An isoleucine on a helix bearing a methionine, an arginine and a tyrosine marked the site addressed in this archaeal SCP2 domain-containing protein. The binder was a helical minibinder of 81 residues.

Target sequence: MTMEAKIQELIDKCNNKMAENEEMRKEVESLKKVFNFDLDTEKYSMKLENAKIGDFKPEFAEDADVVVTTTPEYFEQLLSGDLRPMRAYITKKITIKGKIQDLMFLKKFF

Starting binder sequence: VKAELEYRYRKLEKRWDKLEEVFEIVLPLIAYFKLSFDPGSPNVKKVIKYLEKIYEELKKKLQEIDKKLEKLEKKIKKASQ

Modelled complex:
């Protein structure tokens, strides 16, 4: 399974959570954020807008609000739950450039 | 021996979780002050600086706990062999 497929699964999971939970949806529906994921050997971008993640592309966006830098191995561990997001951040296994508050949003979807 | 190590690990995890909860309070407060008030105000700058100091202290404490967790993880793994 490629990392792209795993990221698409995460996007679908996050979108389902926002669709199913009105309280969460209302919390994030005013947010408009562009994310770049730099996984060393792979590059991705996506956009959170209107409580939905879309515009998923295998390239960086020029106007990213948040840049998450990690490795495919650490990213897989985050997806599986073997690596907690805050612990990954504190130990520098992931790096977040942008507004650090956006870490709290990302944490909700892992 | 293994049970004692696991107890100590869970105790540290509880401390981690409490500090992480404070992190989740402090970060939105920093954002709130930066977005909602006059950034040129000396009082606003002081509040932001103090909150950022708390953030850095929390980060340092979490890093210290992680080192202890790593040591316990190795001991628990060894005791499981």
């Amino acid at each position: 399974m490629t990392m792209e497929a795993k990221i698409q699964e995460l996007i679908d999971k996050c979108n389902n959570k926002m669709a199913e939970n009105e309280e969460m949806r209302k919390e994030v529906e005013s947010l408009k954020k562009v994310f770049n994921f730099d996984l060393d050997t792979e590059k991705y971008s996506m956009k959170l807008e209107n409580a939905k993640i879309g515009d998923f592309k295998p390239e960086f966006a020029e106007d990213a609000d948040v840049v998450v830098t990690t490795t495919p191995e650490y990213f897989e561990q985050l997806l599986s739950g073997d690596l907690r997001p805050m612990r990954a951040y504190i130990t520098k296994k992931i790096t977040i450039k942008g507004k650090i508050q956006d870490l709290m949003f990302l944490k909700k979807f892992f | 021996v293994k049970a004692e190590l696991e107890y100590r690990y869970r105790k540290l995890e509880k401390r981690w979780d409490k500090l992480e909860e404070v992190f989740e309070i402090v970060l939105p407060l920093i954002a709130y002050f930066k977005l909602s008030f006059d950034p040129g105000s000396p009082n606003v700058k002081k509040v932001i600086k103090y909150l950022e100091k708390i953030y850095e202290e929390l980060k340092k404490k979490l890093q210290e706990i992680d080192k202890k967790l790593e040591k316990l993880e190795k001991k628990i793994k060894k005791a499981s062999q």

All structures and binding effects were estimates from structure prediction, and none was measured. Each variant was built on and compared with the template, meaning the best design up to that point. Residues belong to the binder unless labelled as the target's.

The first variant combined W16A and E20I in helix 1. W16 had packed against target M86, R87 and I90, while E20 had touched target M86 and formed salt bridges with target R84 and K107. Predicted affinity fell sharply relative to the template. No reliable binding pose emerged. Loss of the aromatic surface, the negative charge or both could have been responsible.

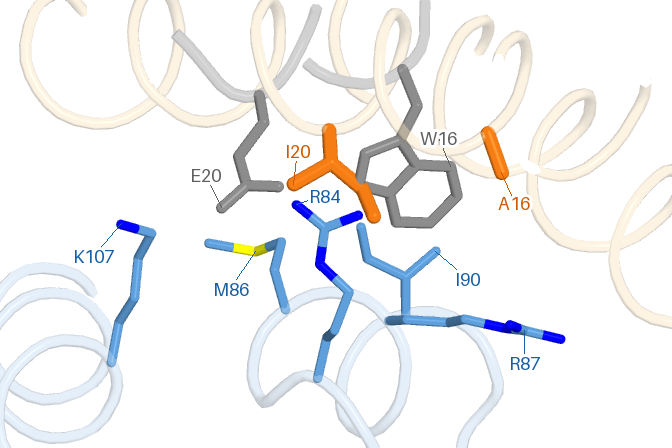
W16A and E20I near target R84, M86, R87, I90 and K107, with old side chains gray, new ones orange and target residues blue. Only one of the repeated predictions is pictured each time, with dashes for its possible hydrogen bonds; the text counts only contacts that most of the models share.

F23Y was paired with E70N. F23 in helix 1 had rested on target M86, and E70 in helix 2 had grazed target R87. In the modelled complex, the pair reduced affinity. Y23 contacted target M86 and I90, N70 hydrogen-bonded to target R87, and Q63 gained a hydrogen bond to the backbone of target I90. These contacts did not explain the decline, although a hydroxyl may have suited the nonpolar patch poorly.

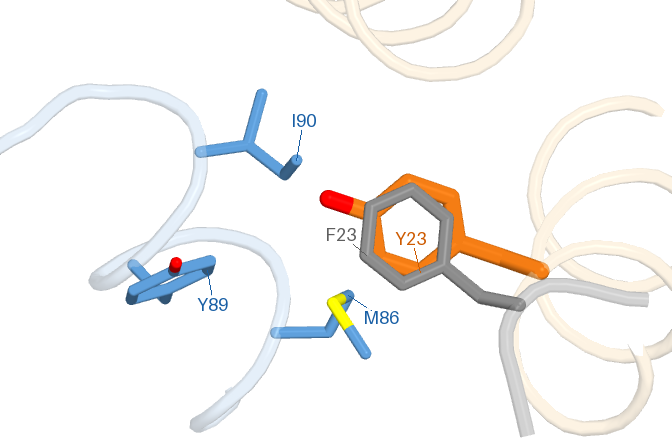
F23Y beside target M86, Y89 and I90.

E20D shortened the side chain that bridged target R84 and K107, and E73R reversed the charge of a helix 2 partner of target R87. Given both, the variant was expected to fall far short of the template in binding. It could not be placed with confidence. Aspartate may have lacked reach, or the new arginine may have repelled the target's.

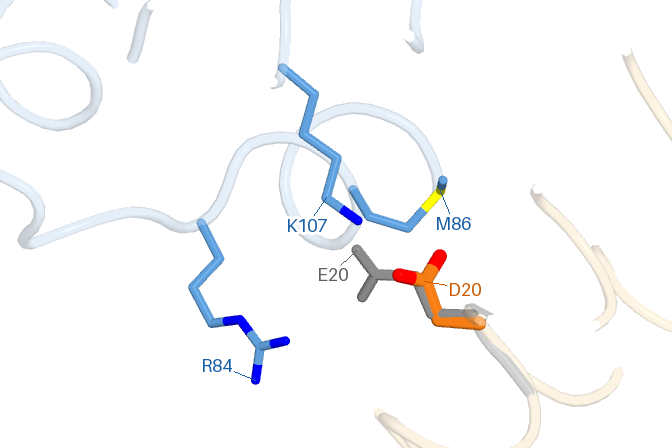
E20D, laid onto the template's pose, with target R84, M86 and K107.

Q63I and D66L made helix 2 more hydrophobic. Q63 had lain against target I90, and D66 had paired with target R87 while touching target T91. Computed affinity was greatly diminished, and the complex had no dependable pose. The replacements removed polar groups beside a basic surface, a plausible cost that could not be assigned to either alone.

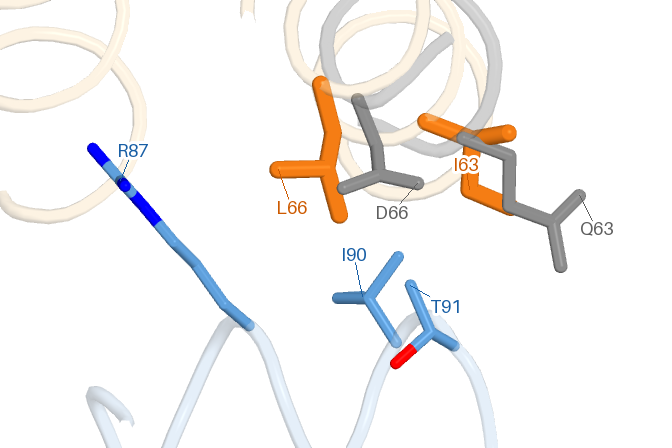
Q63I and D66L with target R87, I90 and T91.

E20D was next combined with L27M. E20 had bridged target R84 and K107, while L27, further along helix 1, had packed on target I100 and M104. The combination was predicted to weaken binding severely. Again the pose was uncertain. Recurrence of E20D cast suspicion on the shorter acid, though flexible methionine might also have fitted less well than leucine.

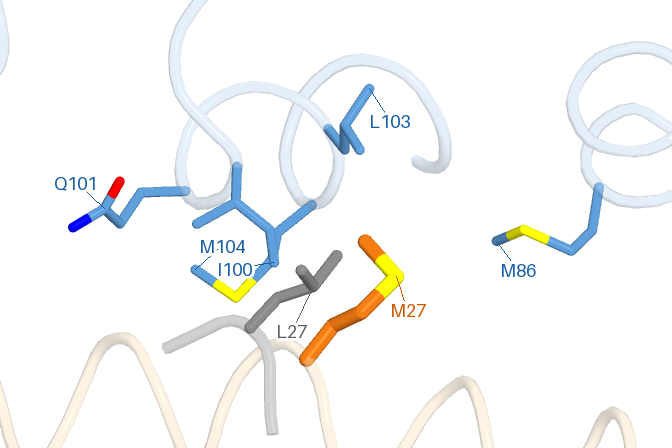
L27M among target M86, I100, Q101, L103 and M104.

K2L in helix 1 and V47I in helix 2 altered residues with no persistent target contact. The variant was expected to bind about as well as the template, which was kept. Both new side chains stayed clear of the target, consistent with the neutral result. The hydrogen bond from Q63 to the backbone of target I90 reappeared without evident benefit.

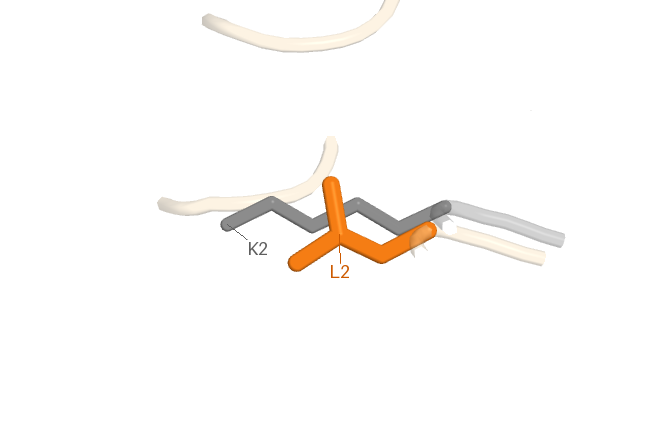
K2L, with no target residue near enough to be drawn.

L35N changed a helix 1 residue outside the interface, and Q63R lengthened a side chain that lay on target I90. Predicted affinity improved, and the variant became the template. N35 made no lasting contact. R63 packed on target I90 and hydrogen-bonded to its backbone, despite the nearby positive charge of target K92. Arginine's long stem and hydrogen-bonding tip may have suited this spot, although its effect was not separated from that of L35N.

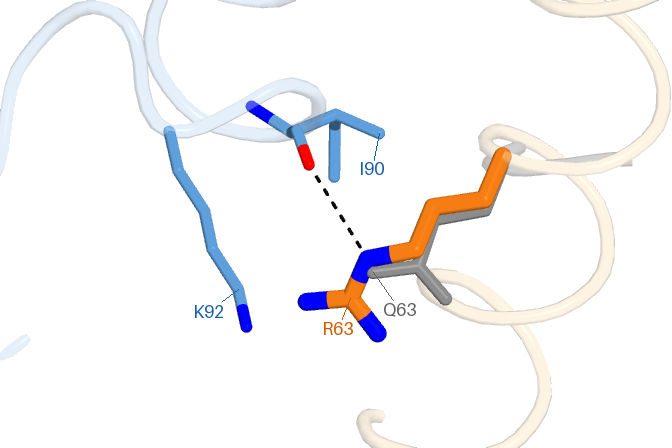
Q63R next to target I90 and K92.

W16F and F23Y changed aromatic residues that had both contacted target M86 and I90, with W16 also touching target R87. In the model, the pair strongly reduced affinity. Y23 kept its partners, but F16 retained only target R87. D66 gained a salt bridge to target K93, while the bridge from E20 to target K107 and the hydrogen bond from Y55 to target Y89 disappeared. The interface appeared to have shifted, and F23Y had now featured in two weaker variants.

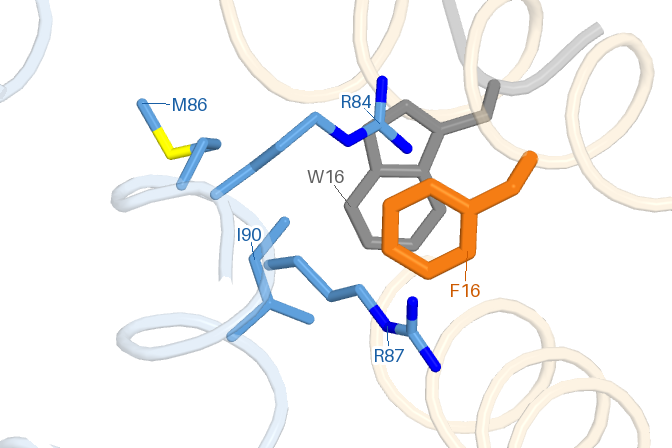
W16F with target R84, M86, R87 and I90.

P28Y replaced a helix 1 proline that had no stable target contact, and K59G removed a helix 2 side chain from target I90. This variant was expected to surpass the template in binding and was carried forward. Y28 stayed off the target and G59 only brushed target I90. F23 reached target Y89, E24 target M86, and A31 target I100, while W16 left target M86 and E20 lost its salt bridges. Removing the proline or the lysine may have let the helices settle differently against the hydrophobic surface.

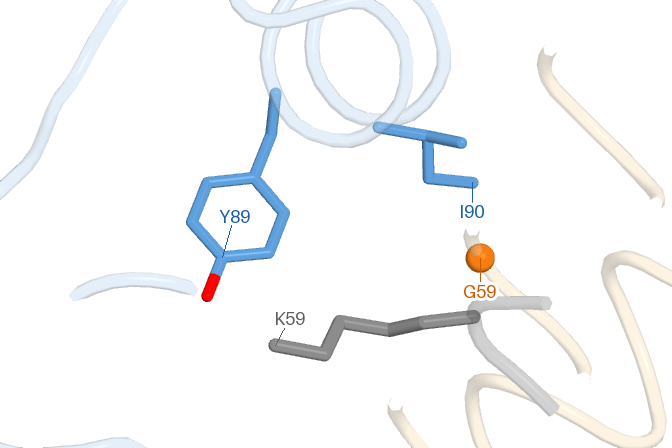
K59G near target Y89 and I90.

W16F was then made alone, at a point when W16 packed on target R87 and I90. Predicted affinity was essentially retained, and the template stood. F16 contacted target R87 and T91, and E20 regained its bridge to target R84. A smaller aromatic ring evidently sufficed here, which pointed toward F23Y in the earlier pair, although the template had since changed.

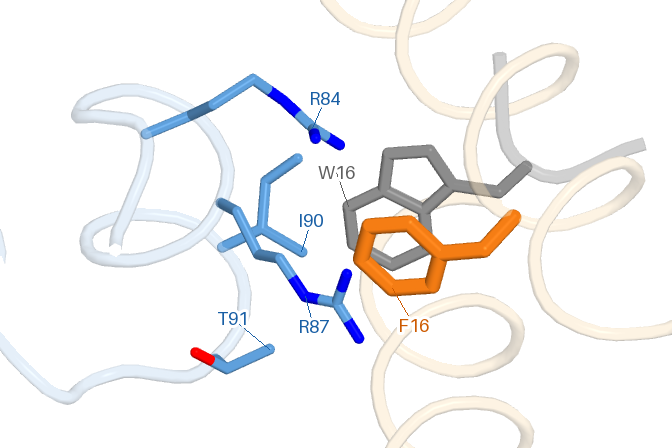
W16F with target R84, R87, I90 and T91.

E13D shortened a helix 1 acid that had no consistent partner on the target. The replacement was modelled as roughly affinity-neutral and was not adopted. D13 formed a salt bridge with target R87. Because D66 already paired with that arginine, another acid may have added little.

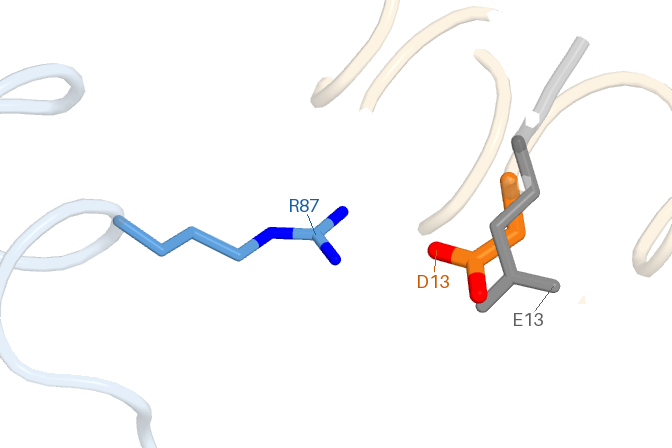
E13D beside target R87.

L27W and L62K replaced leucines that had packed on target I100 and, from helix 2, on target I90, respectively. The variant was expected to bind far more weakly than the template. No trustworthy pose was obtained. Tryptophan may have been too bulky, and lysine brought a charge to a hydrophobic contact, so either could have disrupted the fit.

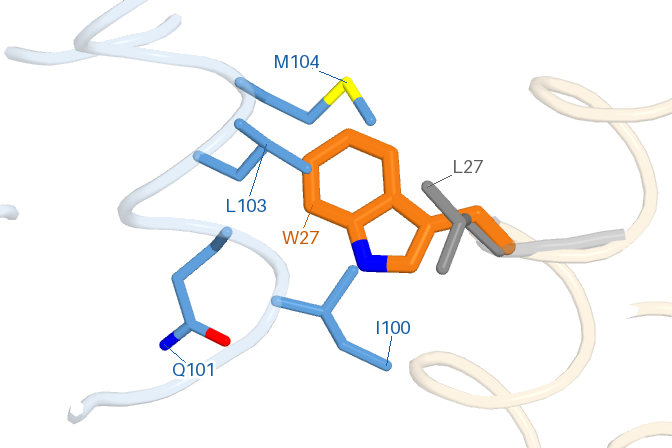
L27W, laid onto the template's pose, with target I100, Q101, L103 and M104.

I30V was combined with R63K. I30 in helix 1 had touched target I100, and R63 had packed on target I90 and T91 while bonding to the backbone of the former. Computed affinity declined. V30 lost steady contact, and K63 kept only its packing on target I90. Salt bridges returned from E20 to target R84 and from E73 to target R87, but apparently did not make up for the lost packing and hydrogen bond.

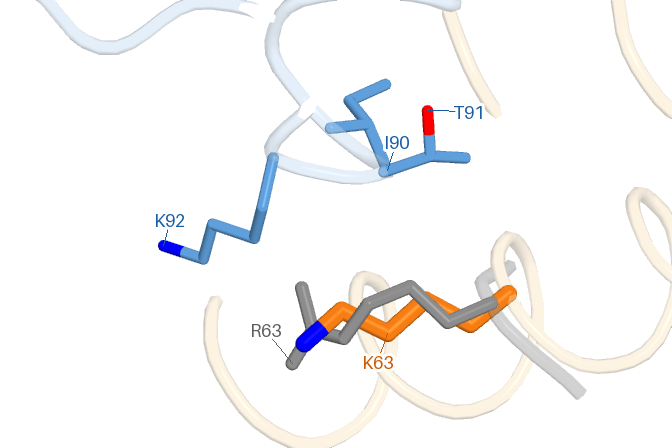
R63K near target I90, T91 and K92.

L69S put a small polar side chain in helix 2, where leucine had only skimmed target R87. In the modelled complex it enhanced affinity, and the variant became the template. S69 also made only marginal contact, but E13 gained a salt bridge to target R87 and W16 reached target T91. The benefit was probably indirect, perhaps from giving the arginine more room or a more polar setting.

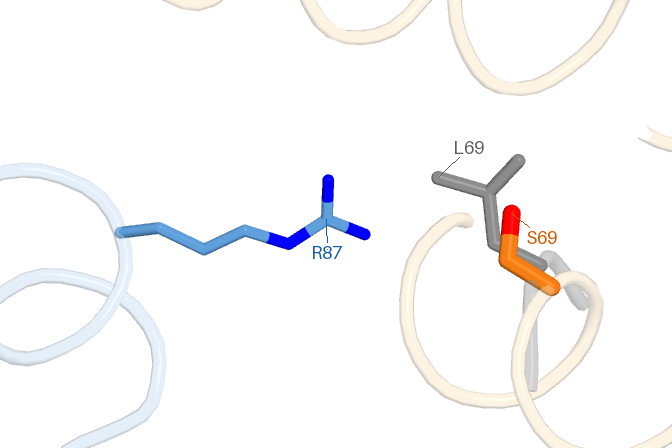
L69S beside target R87.

L12I and I30L swapped isomeric side chains in helix 1, where L12 had been away from the interface and I30 had contacted target I100. The variant was expected to roughly equal the template in binding and was not kept. I12 remained out of contact, L30 only grazed target I100, and E13 gained a bridge to target R84. Close packing at position 30 thus seemed dispensable.

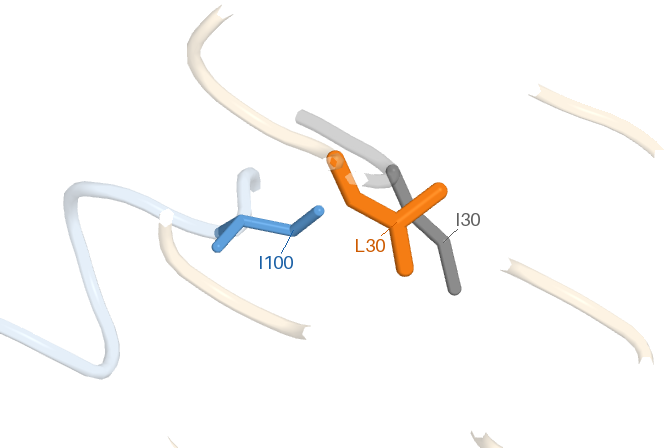
I30L next to target I100.

E13V removed an acid paired with target R87, and L62I changed the branching of a side chain on target I90. Predicted affinity dropped steeply. V13 made no steady contact. I62 stayed on target I90, but W16 lost it. D17 and E20 took over target R87 from D66, and E70 lost a bridge to target K93. The lost charge or the altered shape may have shifted the binder.

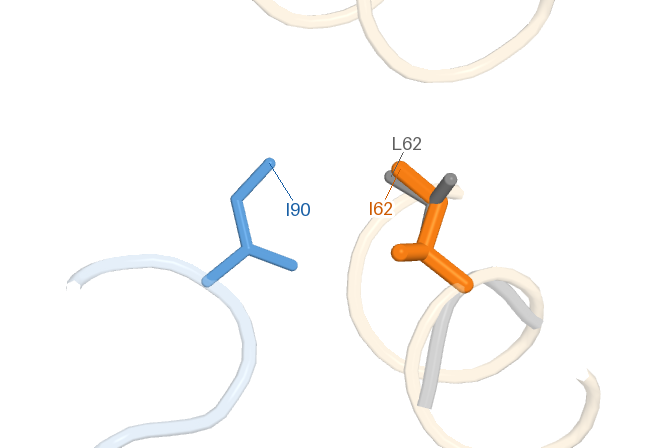
L62I against target I90.

L27P was made alone, replacing a leucine that now spanned target M86, I100 and M104. It was modelled as affinity-reducing. P27 kept only target I100, which Y28 also reached, while I30 and A31 lost that contact and W16 left target T91. Proline offers less surface and lacks the backbone hydrogen donor of a regular helix, so it probably disturbed both packing and local shape.

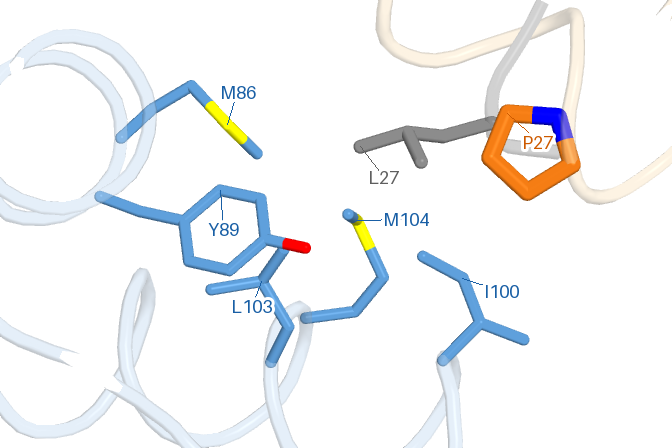
L27P with target M86, Y89, I100, L103 and M104.

I30V and L62Y changed residues resting on target I100 and I90, respectively. Given both, binding was expected to fall well below that of the template. Each new side chain kept its partner, but Y55 lost its hydrogen bond to target Y89. The larger tyrosine may have pushed helix 2 out of position, although I30V had also appeared in an earlier weaker variant.

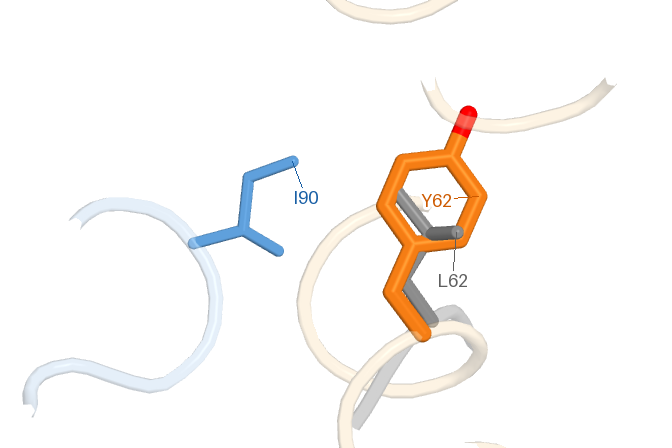
L62Y against target I90.

E20Q neutralized a side chain that by then only packed on target M86. Predicted affinity was about unchanged, and the template was kept. Q20 preserved that contact, although L27 lost its own with target M86. In this template, length appeared to matter more than charge at position 20, consistent with the poor results of variants carrying shorter residues there.

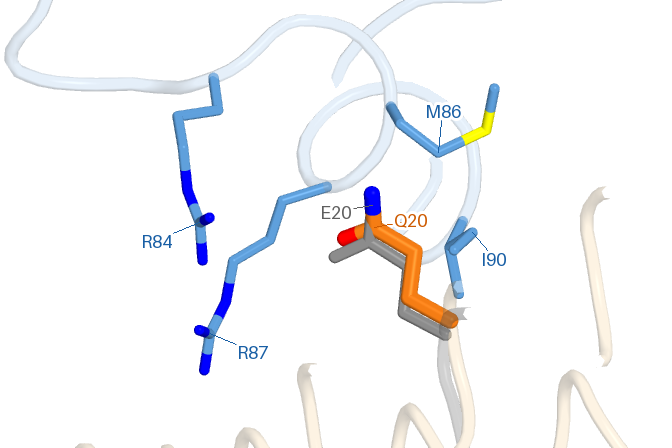
E20Q with target R84, M86, R87 and I90.

The best design overall was the L69S variant, which also carried P28Y, L35N, K59G and Q63R. It was predicted to bind far better than the starting design, through a confidently modelled interface.

Final binder sequence: VKAELEYRYRKLEKRWDKLEEVFEIVLYLIAYFKNSFDPGSPNVKKVIKYLEKIYEELGKKLREIDKKSEKLEKKIKKASQ

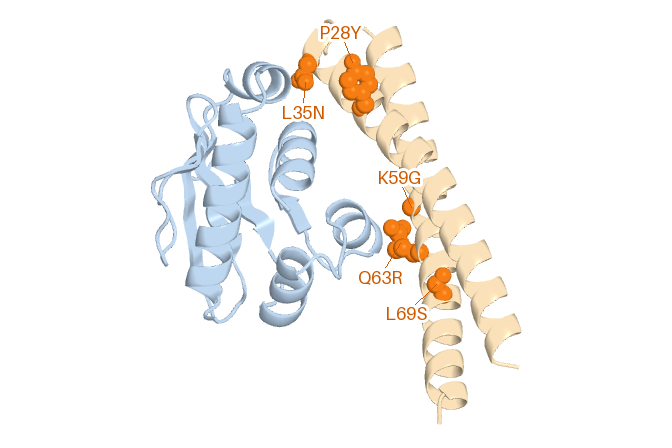
The final complex, with the target pale blue, the binder pale orange and side chains that differ from the start as orange spheres.

The predictions favored hydrophobic coverage of target M86, Y89, I90, I100 and M104. This came from an aromatic residue at binder position 16, phenylalanine at 23 and leucines at 27 and 62, with Y55 hydrogen-bonding to target Y89. Arginine at 63 reached the backbone of target I90, a long side chain at 20 lay on target M86 with or without a charge, and serine was preferred to leucine at 69. Around this core, the acids E13, D17, E24, D66 and E70 met target R84, R87, K93 and K107, although an extra salt bridge did not by itself raise predicted affinity.

The predictions disfavored proline at 27 most directly. Evidence from paired replacements also argued against other changes at 27 or 62, alanine at 16, shorter residues at 20, tyrosine at 23, valine at 30, isoleucine or lysine at 63, and hydrophobic or basic residues in place of the acids facing target R87.